How does a binder grip a surface made largely of loops and lined with charges? The site considered here, on a GH-E family nuclease from Clostridium butyricum, mixes aspartates and asparagines with a few basic and nonpolar side chains. A partner has to make up for the water it strips from these polar groups. Every structure and binding effect described here is predicted by computation, and none is measured.

Target sequence: MGKAGNKQLVNGPYIKNGKPNGRPAASGKKKLQFEKDVYNDNVDLDGILRDPNTGEVIEWKPGQPRREVVDFGHKSGYSYKEMFNKYKNGDITLNELKDFQTNPDNYRLETPSANRSHKFE

Starting binder, an 89-residue minibinder: SKEEEFKEKVRKIIKLLKEIKENPFALLKYYQEIKKYLVQLVKLNPKKAKIVWKIFFILKAYKIGIKPLGDFSKEEVEYLISLAEKLLQ

Here is the predicted structure of the unmutated complex.
């Protein structure tokens, strides 16, 4: 129990020994709907999904495997690391962390290369 | 007619843009509805597609976080309204 007067969480939901342990995620029907919502925000008027910074066509549809095809990138200021640290420090609640992580409005679709580099913001 | 259907959808977009001008965060509520109309506008009048795509890319940039939504100024929304009004001409 990490309760002895420490303001920072040590153990609890999504945290073990002061470090991230899993993360909130949509599952089942909610996962597919989450993917659809993000996809629909990112697909262009012609029905083609493109990387918003490079214009590269992304061959992906909701429900398909994402590995090496597309990343769900966090918008600027919405990284899980930053929100996890706020949760660990008691700046946000467990419910606020969950709501942040499962809200499709916090994400965009991009190629894995663009997401890793963060070159475009 | 196709022309009147086009103009009716443009007027609906302008109405929603006016709400976004009052509160930029209303974009989160209206983006998909506006996008649906923009898709239809390109189909109804491909000759005006350049303006339609320009409106779309500005809105998309704020919706998907290329630009912070809090930076979406009234002046830029007014510009979008002016672009939409050109579609009525």

The binder meets the site with its second and third helices and the loop after the third. Each round makes one or more swaps in the running best, initially this starting design, and is compared with it. Swapped residues always belong to the binder.

## Round 1: position 42

What does Val42→Thr do at a spot in helix 2 that only grazes the target's Leu45? Predicted binding is essentially unchanged, and the swap is not kept. Threonine, similar in shape, grazes the same leucine, so its hydroxyl probably has little to gain or disturb.

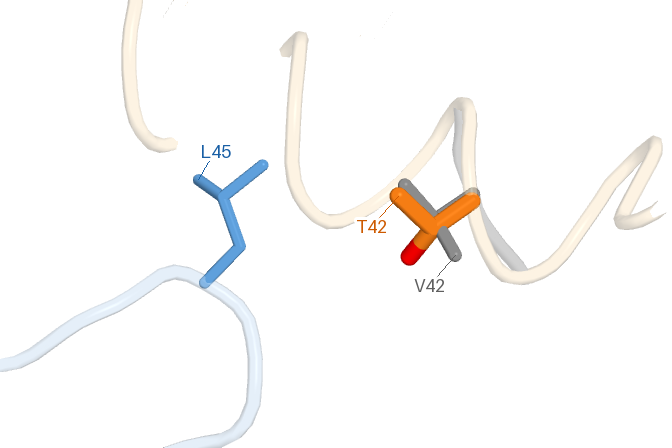
Val42→Thr beside the target's Leu45, with the old side chain gray, the new one orange and target residues blue. Each close-up shows one of several predicted models, with close polar atoms joined by dashes; the text counts only contacts that most of the models share.

## Round 2: position 64

Ile64, in helix 3, rests against the target's Asp41 and Pro52, so how does Ile64→Glu fare? It gives a far poorer predicted binder and is dropped. Glutamate keeps the Pro52 contact and gains a backbone hydrogen bond to the target's Arg108, but leaves Asp41. The binder's Tyr31 also loses that aspartate. Repulsion between the two carboxylates is a likely cause.

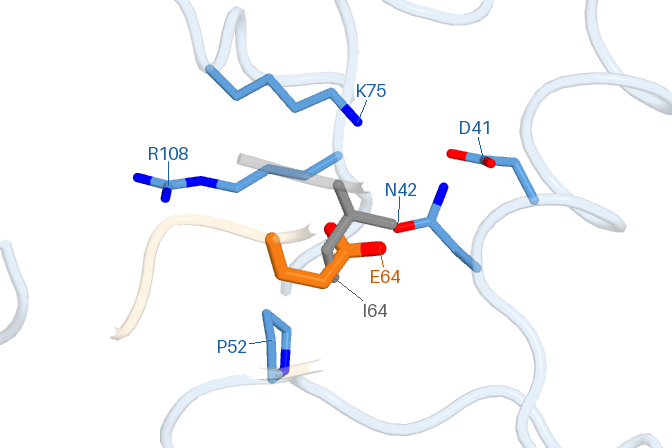
Ile64→Glu with the target's Asp41, Asn42, Pro52 and Arg108.

## Round 3: position 42

Valine hardly reaches the target's Leu45, so what comes of the longer side chain in Val42→Leu? The model sees no real difference, and valine stays. Leucine does pack against Leu45, but this contact appears too peripheral to matter.

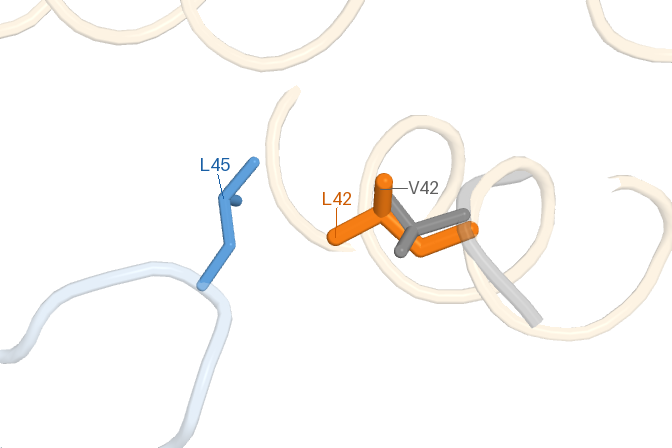
Val42→Leu beside the target's Leu45.

## Round 4: positions 39, 63 and 64

What if Val39→Tyr, Lys63→Met and Ile64→Arg come together? Val39 in helix 2 packs on the target's Leu45, and Ile64 on its Asp41 and Pro52. Lys63 in helix 3 forms salt bridges with the target's Asp41 and Asp105, and its backbone hydrogen-bonds to the target's Lys75.

By the model, this variant is much less likely to bind, and it is discarded. No reliable bound arrangement emerges. Tyrosine may crowd Leu45, or arginine may repel the target's Arg108, but neither can be singled out.

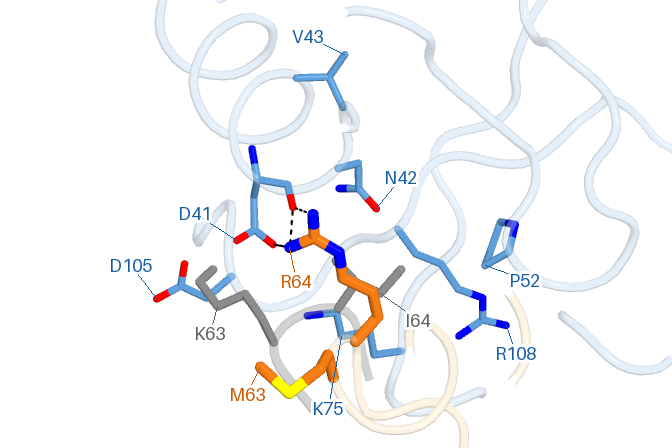
Ile64→Arg and Lys63→Met with the target's Asp41, Pro52, Lys75, Asp105 and Arg108.

## Round 5: positions 28, 57 and 60

How does the binder respond to Leu28→Pro, Phe57→Val and Lys60→Glu? Leu28 in helix 2 has no lasting target contact. In helix 3, Phe57 brushes the target's Asp44, while Lys60 forms a salt bridge with it and hydrogen-bonds to the backbone of the target's Asn42.

The result is a much poorer predicted binder that the model cannot place with confidence, so all three are dropped. Glutamate would turn attraction to Asp44 into repulsion, and proline could distort its helix; either might suffice.

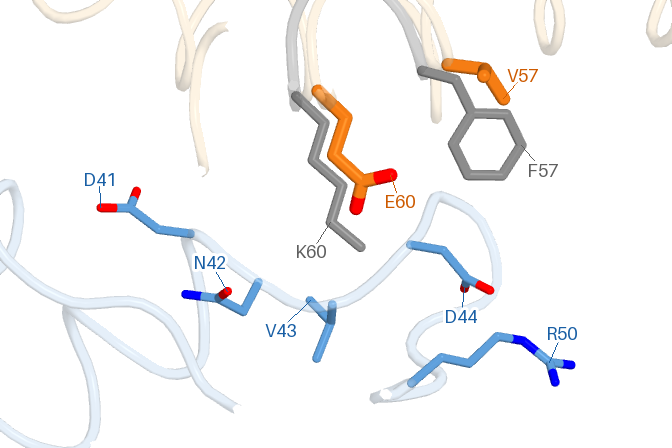
Lys60→Glu and Phe57→Val near the target's Asn42, Asp44 and Arg50.

## Round 6: position 66

What follows from Ile66→Leu, at a loop residue lying against the target's Pro52 and Arg108? Predicted binding holds level, and isoleucine remains. Leucine gives up Arg108 but still covers Pro52, suggesting that nonpolar contact with the proline matters more than exact shape.

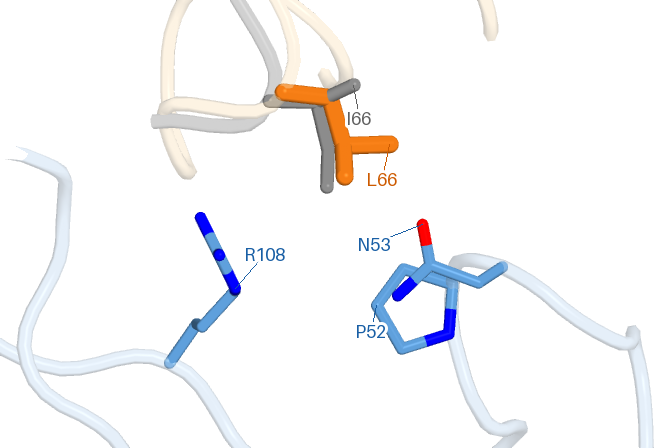
Ile66→Leu with the target's Pro52, Asn53 and Arg108.

## Round 7: positions 42, 57 and 64

What is the joint effect of Val42→Thr, Phe57→Leu and Ile64→Met? Val42 and Phe57 only skim the target's Leu45 and Asp44, respectively, while Ile64 packs on its Asp41 and Pro52.

This is a better predicted binder, and it becomes the running best with all three swaps. Thr42 still skims Leu45, and Leu57 makes no steady contact. Met64 keeps isoleucine's partners, reaches the target's Asn42 and Arg108, and hydrogen-bonds to Arg108 through its backbone. The binder's Lys60 now touches Pro52, although Tyr31 leaves Asp41. Flexible methionine may fit this uneven surface well, but the gain belongs to the combination.

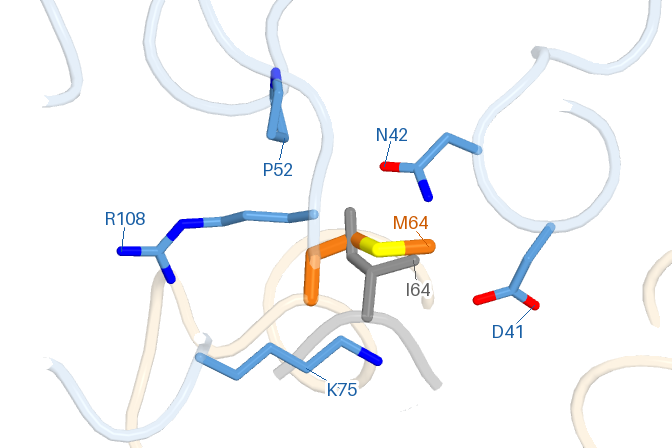
Ile64→Met with the target's Asp41, Asn42, Pro52 and Arg108.

## Round 8: positions 41, 64 and 80

What about Leu41→Gln, Met64→Ile and Leu80→Ala? The leucines, in helices 2 and 4, make no steady target contact, whereas Met64 spans the target's Asp41, Asn42, Pro52 and Arg108.

The variant is about as likely to bind, by the model, and is not adopted. Neither Gln41 nor Ala80 engages the target. Ile64 packs only on Pro52 and keeps the backbone bond to Arg108, while the binder's Tyr31 regains Asp41. These changes may offset each other, which cautions against crediting methionine alone for round 7.

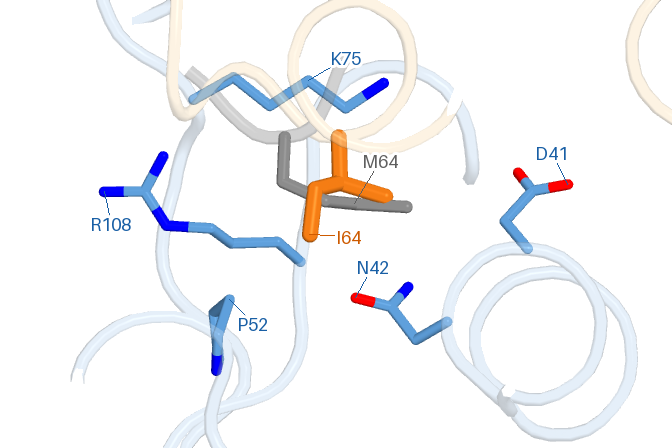
Met64→Ile with the target's Asp41, Asn42, Pro52 and Arg108.

## Round 9: position 66

What does Ile66→Lys do where isoleucine lies on the target's Pro52 and Arg108? It makes a poorer predicted binder and is set aside. Lysine only brushes those residues and the target's Asn53, and the binder's Gly65 loses its backbone bond to Arg108. A positive charge probably sits badly beside the arginine and covers the proline poorly.

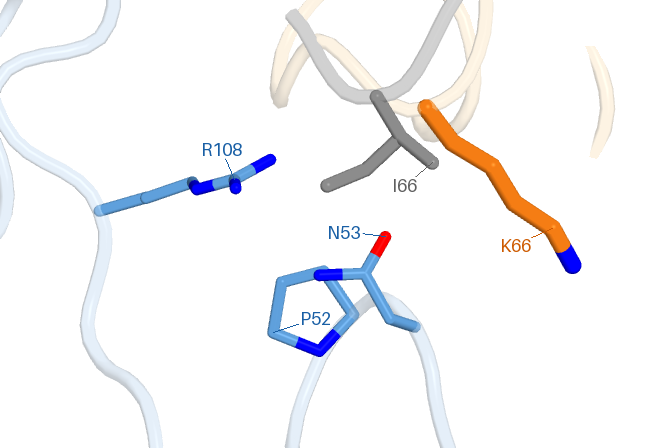
Ile66→Lys with the target's Pro52, Asn53 and Arg108.

## Round 10: positions 53, 56 and 66

Where do Trp53→Asn, Phe56→Trp and Ile66→Val lead? In helix 3, Trp53 covers the target's Asp44, Leu45 and Asp46, and Phe56 its Asp44 and Leu45. Ile66 contacts the target's Pro52 and Arg108.

The model finds binding far less likely, so none is retained. The binder's new Asn53 scarcely reaches Leu45. Trp56 keeps phenylalanine's contacts and adds a hydrogen bond to Asp44, while Val66 packs on the target's Pro52 and Asn53. Losing the broad ring at 53 is a plausible cause, though it is not tested alone.

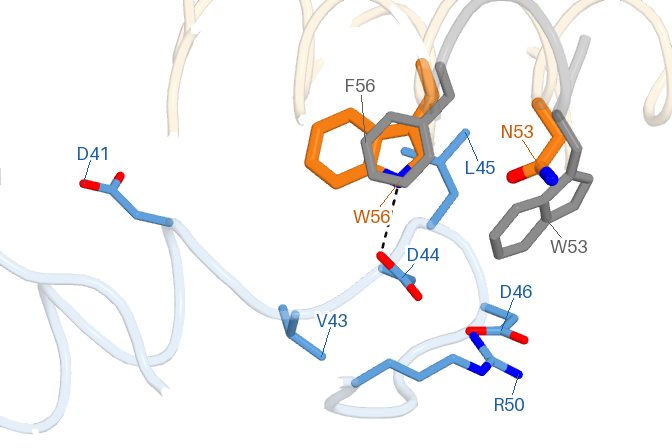
Phe56→Trp and Trp53→Asn with the target's Asp44, Leu45 and Asp46.

## Round 11: position 60

Lys60 pairs with the target's Asp44 and touches its Pro52, so what does Lys60→Arg change? Predicted binding stays much the same, and lysine is retained. Arginine makes both contacts too, so either long, positive side chain seems to serve.

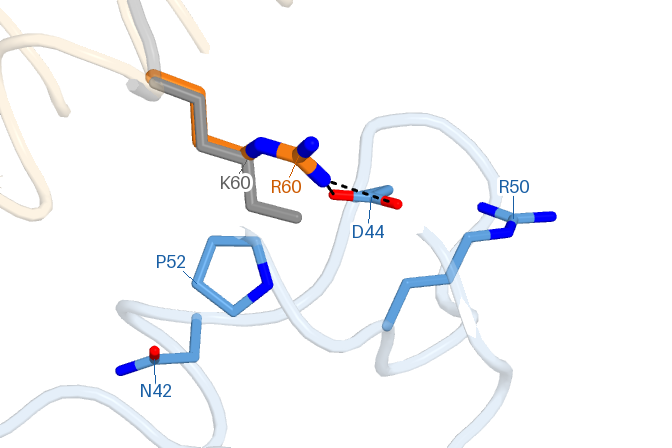
Lys60→Arg with the target's Asn42, Asp44, Arg50 and Pro52.

## Round 12: position 56

How does Phe56→Ile work out, given that the ring lies against the target's Asp44 and Leu45? This single swap yields a far poorer predicted binder, with no dependable bound position, and is dropped. Being nonpolar is apparently not enough. A side chain branched close to the backbone may fit badly where the flat ring sits.

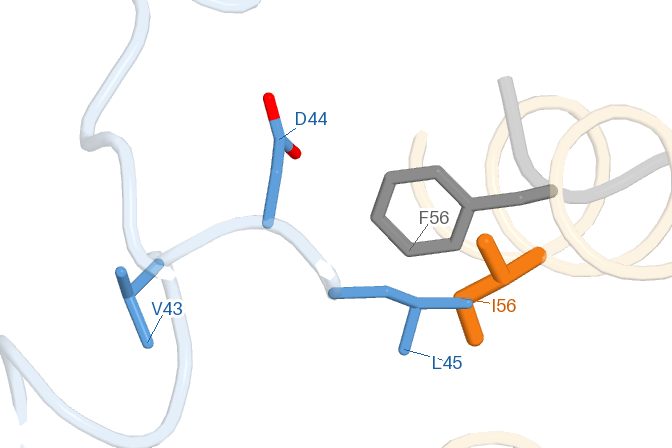
Phe56→Ile with the target's Val43, Asp44 and Leu45.

## Round 13: position 63

What does Lys63→Met do alone? In the running best, Lys63 forms a salt bridge with the target's Asp41 and a backbone hydrogen bond to its Lys75, whose positive charge lies close by.

The variant is neither a better nor a poorer predicted binder, and lysine stays. Methionine loses both bonds and merely grazes Lys75. Relief from the neighboring like charge may balance the loss.

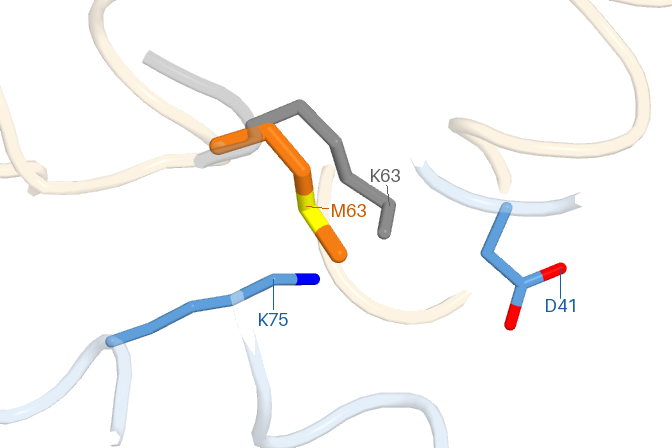
Lys63→Met with the target's Asp41 and Lys75.

## Round 14: position 65

Gly65, in the loop, offers only a backbone hydrogen bond to the target's Arg108, so what comes of Gly65→Ala? By the model, the design is more likely to bind, and it becomes the running best. Alanine preserves the bond and sets its methyl group against the target's Lys75. That added packing, perhaps with a stiffer loop, could explain the gain.

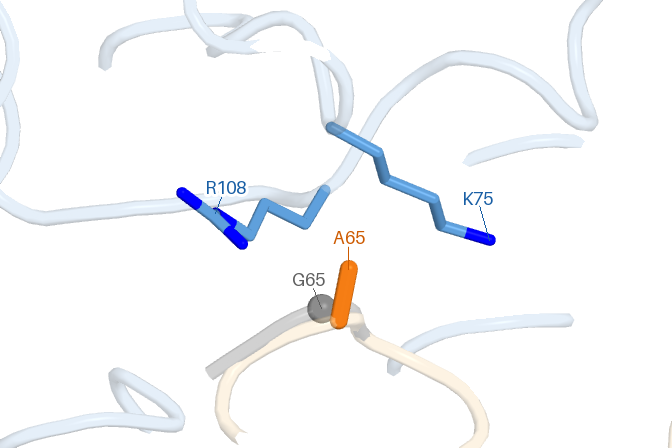
Gly65→Ala with the target's Lys75 and Arg108.

## Round 15: position 63

What happens with Lys63→Arg, where lysine pairs with the target's Asp41 and bonds through its backbone to the target's Lys75? A better predicted binder results, and it takes over as the running best. Arginine keeps those interactions and also bridges to the target's Asp105. Its broad guanidinium group probably serves both aspartates well enough to outweigh the nearby Lys75 charge.

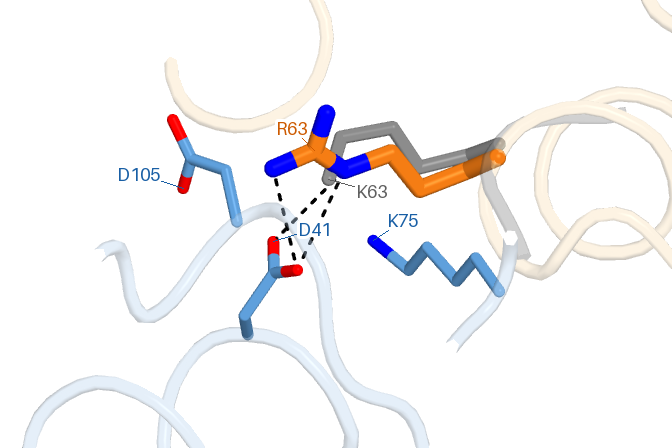
Lys63→Arg with the target's Asp41, Lys75 and Asp105.

## Round 16: position 38

Leu38 in helix 2 packs on the target's Leu45, so how does its isomer do in Leu38→Ile? The variant is less likely to bind, by the model, and leucine stays. Isoleucine still packs on Leu45, so the contacts do not explain the decline. Its branching may suit the helix less well.

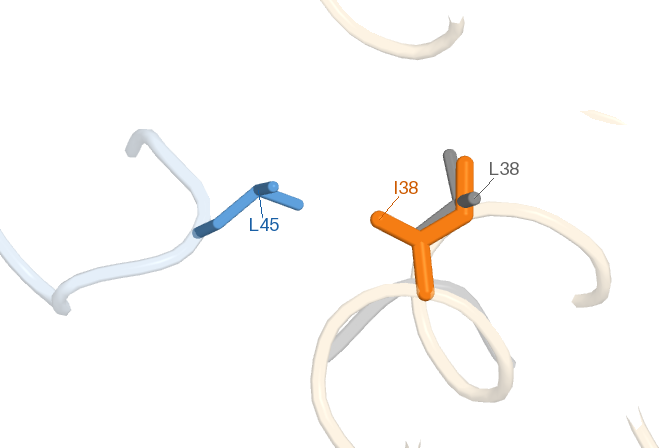
Leu38→Ile beside the target's Leu45.

## Round 17: position 38

What if Leu38→Glu puts a charge at that same contact with the target's Leu45? The outcome is a much poorer predicted binder with no trustworthy docked structure, and the swap is discarded. A carboxylate would probably be costly to bury against leucine, especially near the target's Asp44.

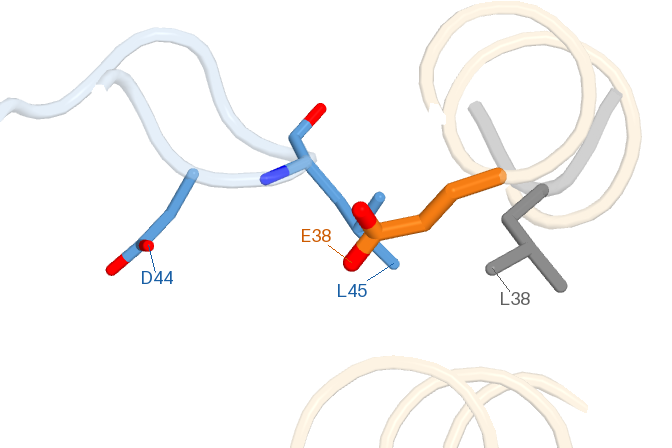
Leu38→Glu, laid onto the earlier design's pose, with the target's Asp44 and Leu45.

## Round 18: positions 38, 56 and 65

How do Leu38→Gln, Phe56→Gly and Ala65→Val act together? Leu38 and Phe56 both meet the target's Leu45, and Phe56 also its Asp44. Ala65 touches the target's Lys75 and bonds to its Arg108.

Binding becomes less likely in the model, and the swaps are dropped. Gln38 and Val65 keep their predecessors' contacts, while Gly56 has none that last. The missing ring may be responsible, but the effects cannot be separated. The decline is milder than with Phe56→Ile, hinting that a misfit there can cost more than a gap.

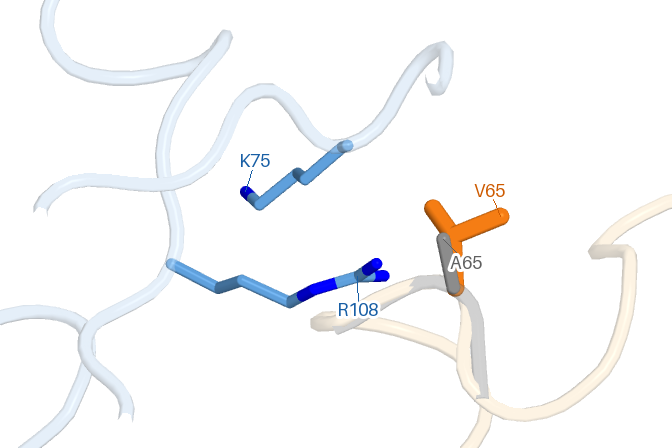
Ala65→Val with the target's Lys75 and Arg108.

## What does this target want from a binder?

The best design overall comes from round 15 and carries Val42→Thr, Phe57→Leu, Lys63→Arg, Ile64→Met and Gly65→Ala. It is a far better predicted binder than the start, with a confidently modelled interface.

Final sequence: SKEEEFKEKVRKIIKLLKEIKENPFALLKYYQEIKKYLVQLTKLNPKKAKIVWKIFLILKAYRMAIKPLGDFSKEEVEYLISLAEKLLQ

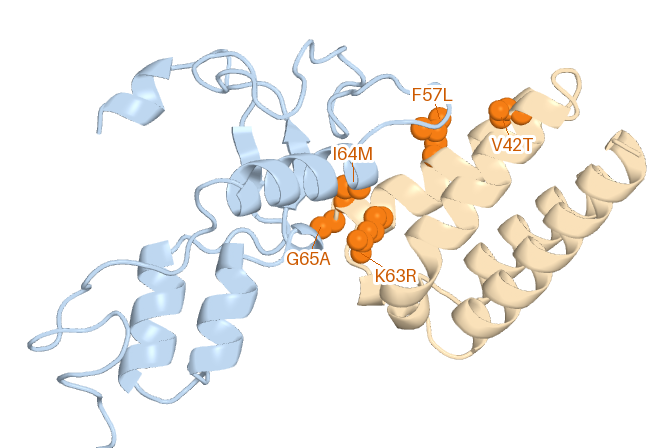
The final complex, with the target pale blue, the binder pale orange and side chains that differ from the start as orange spheres.

The predictions favor a nonpolar cradle for the target's Leu45, built from the binder's Leu38, Val39, Trp53 and Phe56. Single swaps support leucine at 38 and the ring at 56, while Val39 and Trp53 change only alongside other residues. Nearby, the binder's Lys35, never varied, hydrogen-bonds to the target's backbone.

For the target's aspartates, the model favors lysine or arginine at binder position 60, facing Asp44, and arginine at 63, spanning Asp41 and Asp105. Over the target's Pro52 it prefers uncharged side chains: methionine or isoleucine at 64, and isoleucine or leucine at 66. Alanine at 65 adds contact with the target's Lys75 while its backbone holds Arg108. Binder position 42 tolerates valine, threonine or leucine.

The predictions argue against glutamate at binder positions 38 and 64, and probably 60, against lysine at 66, and against isoleucine at 38 or 56, even though it is as nonpolar as the residues it replaces.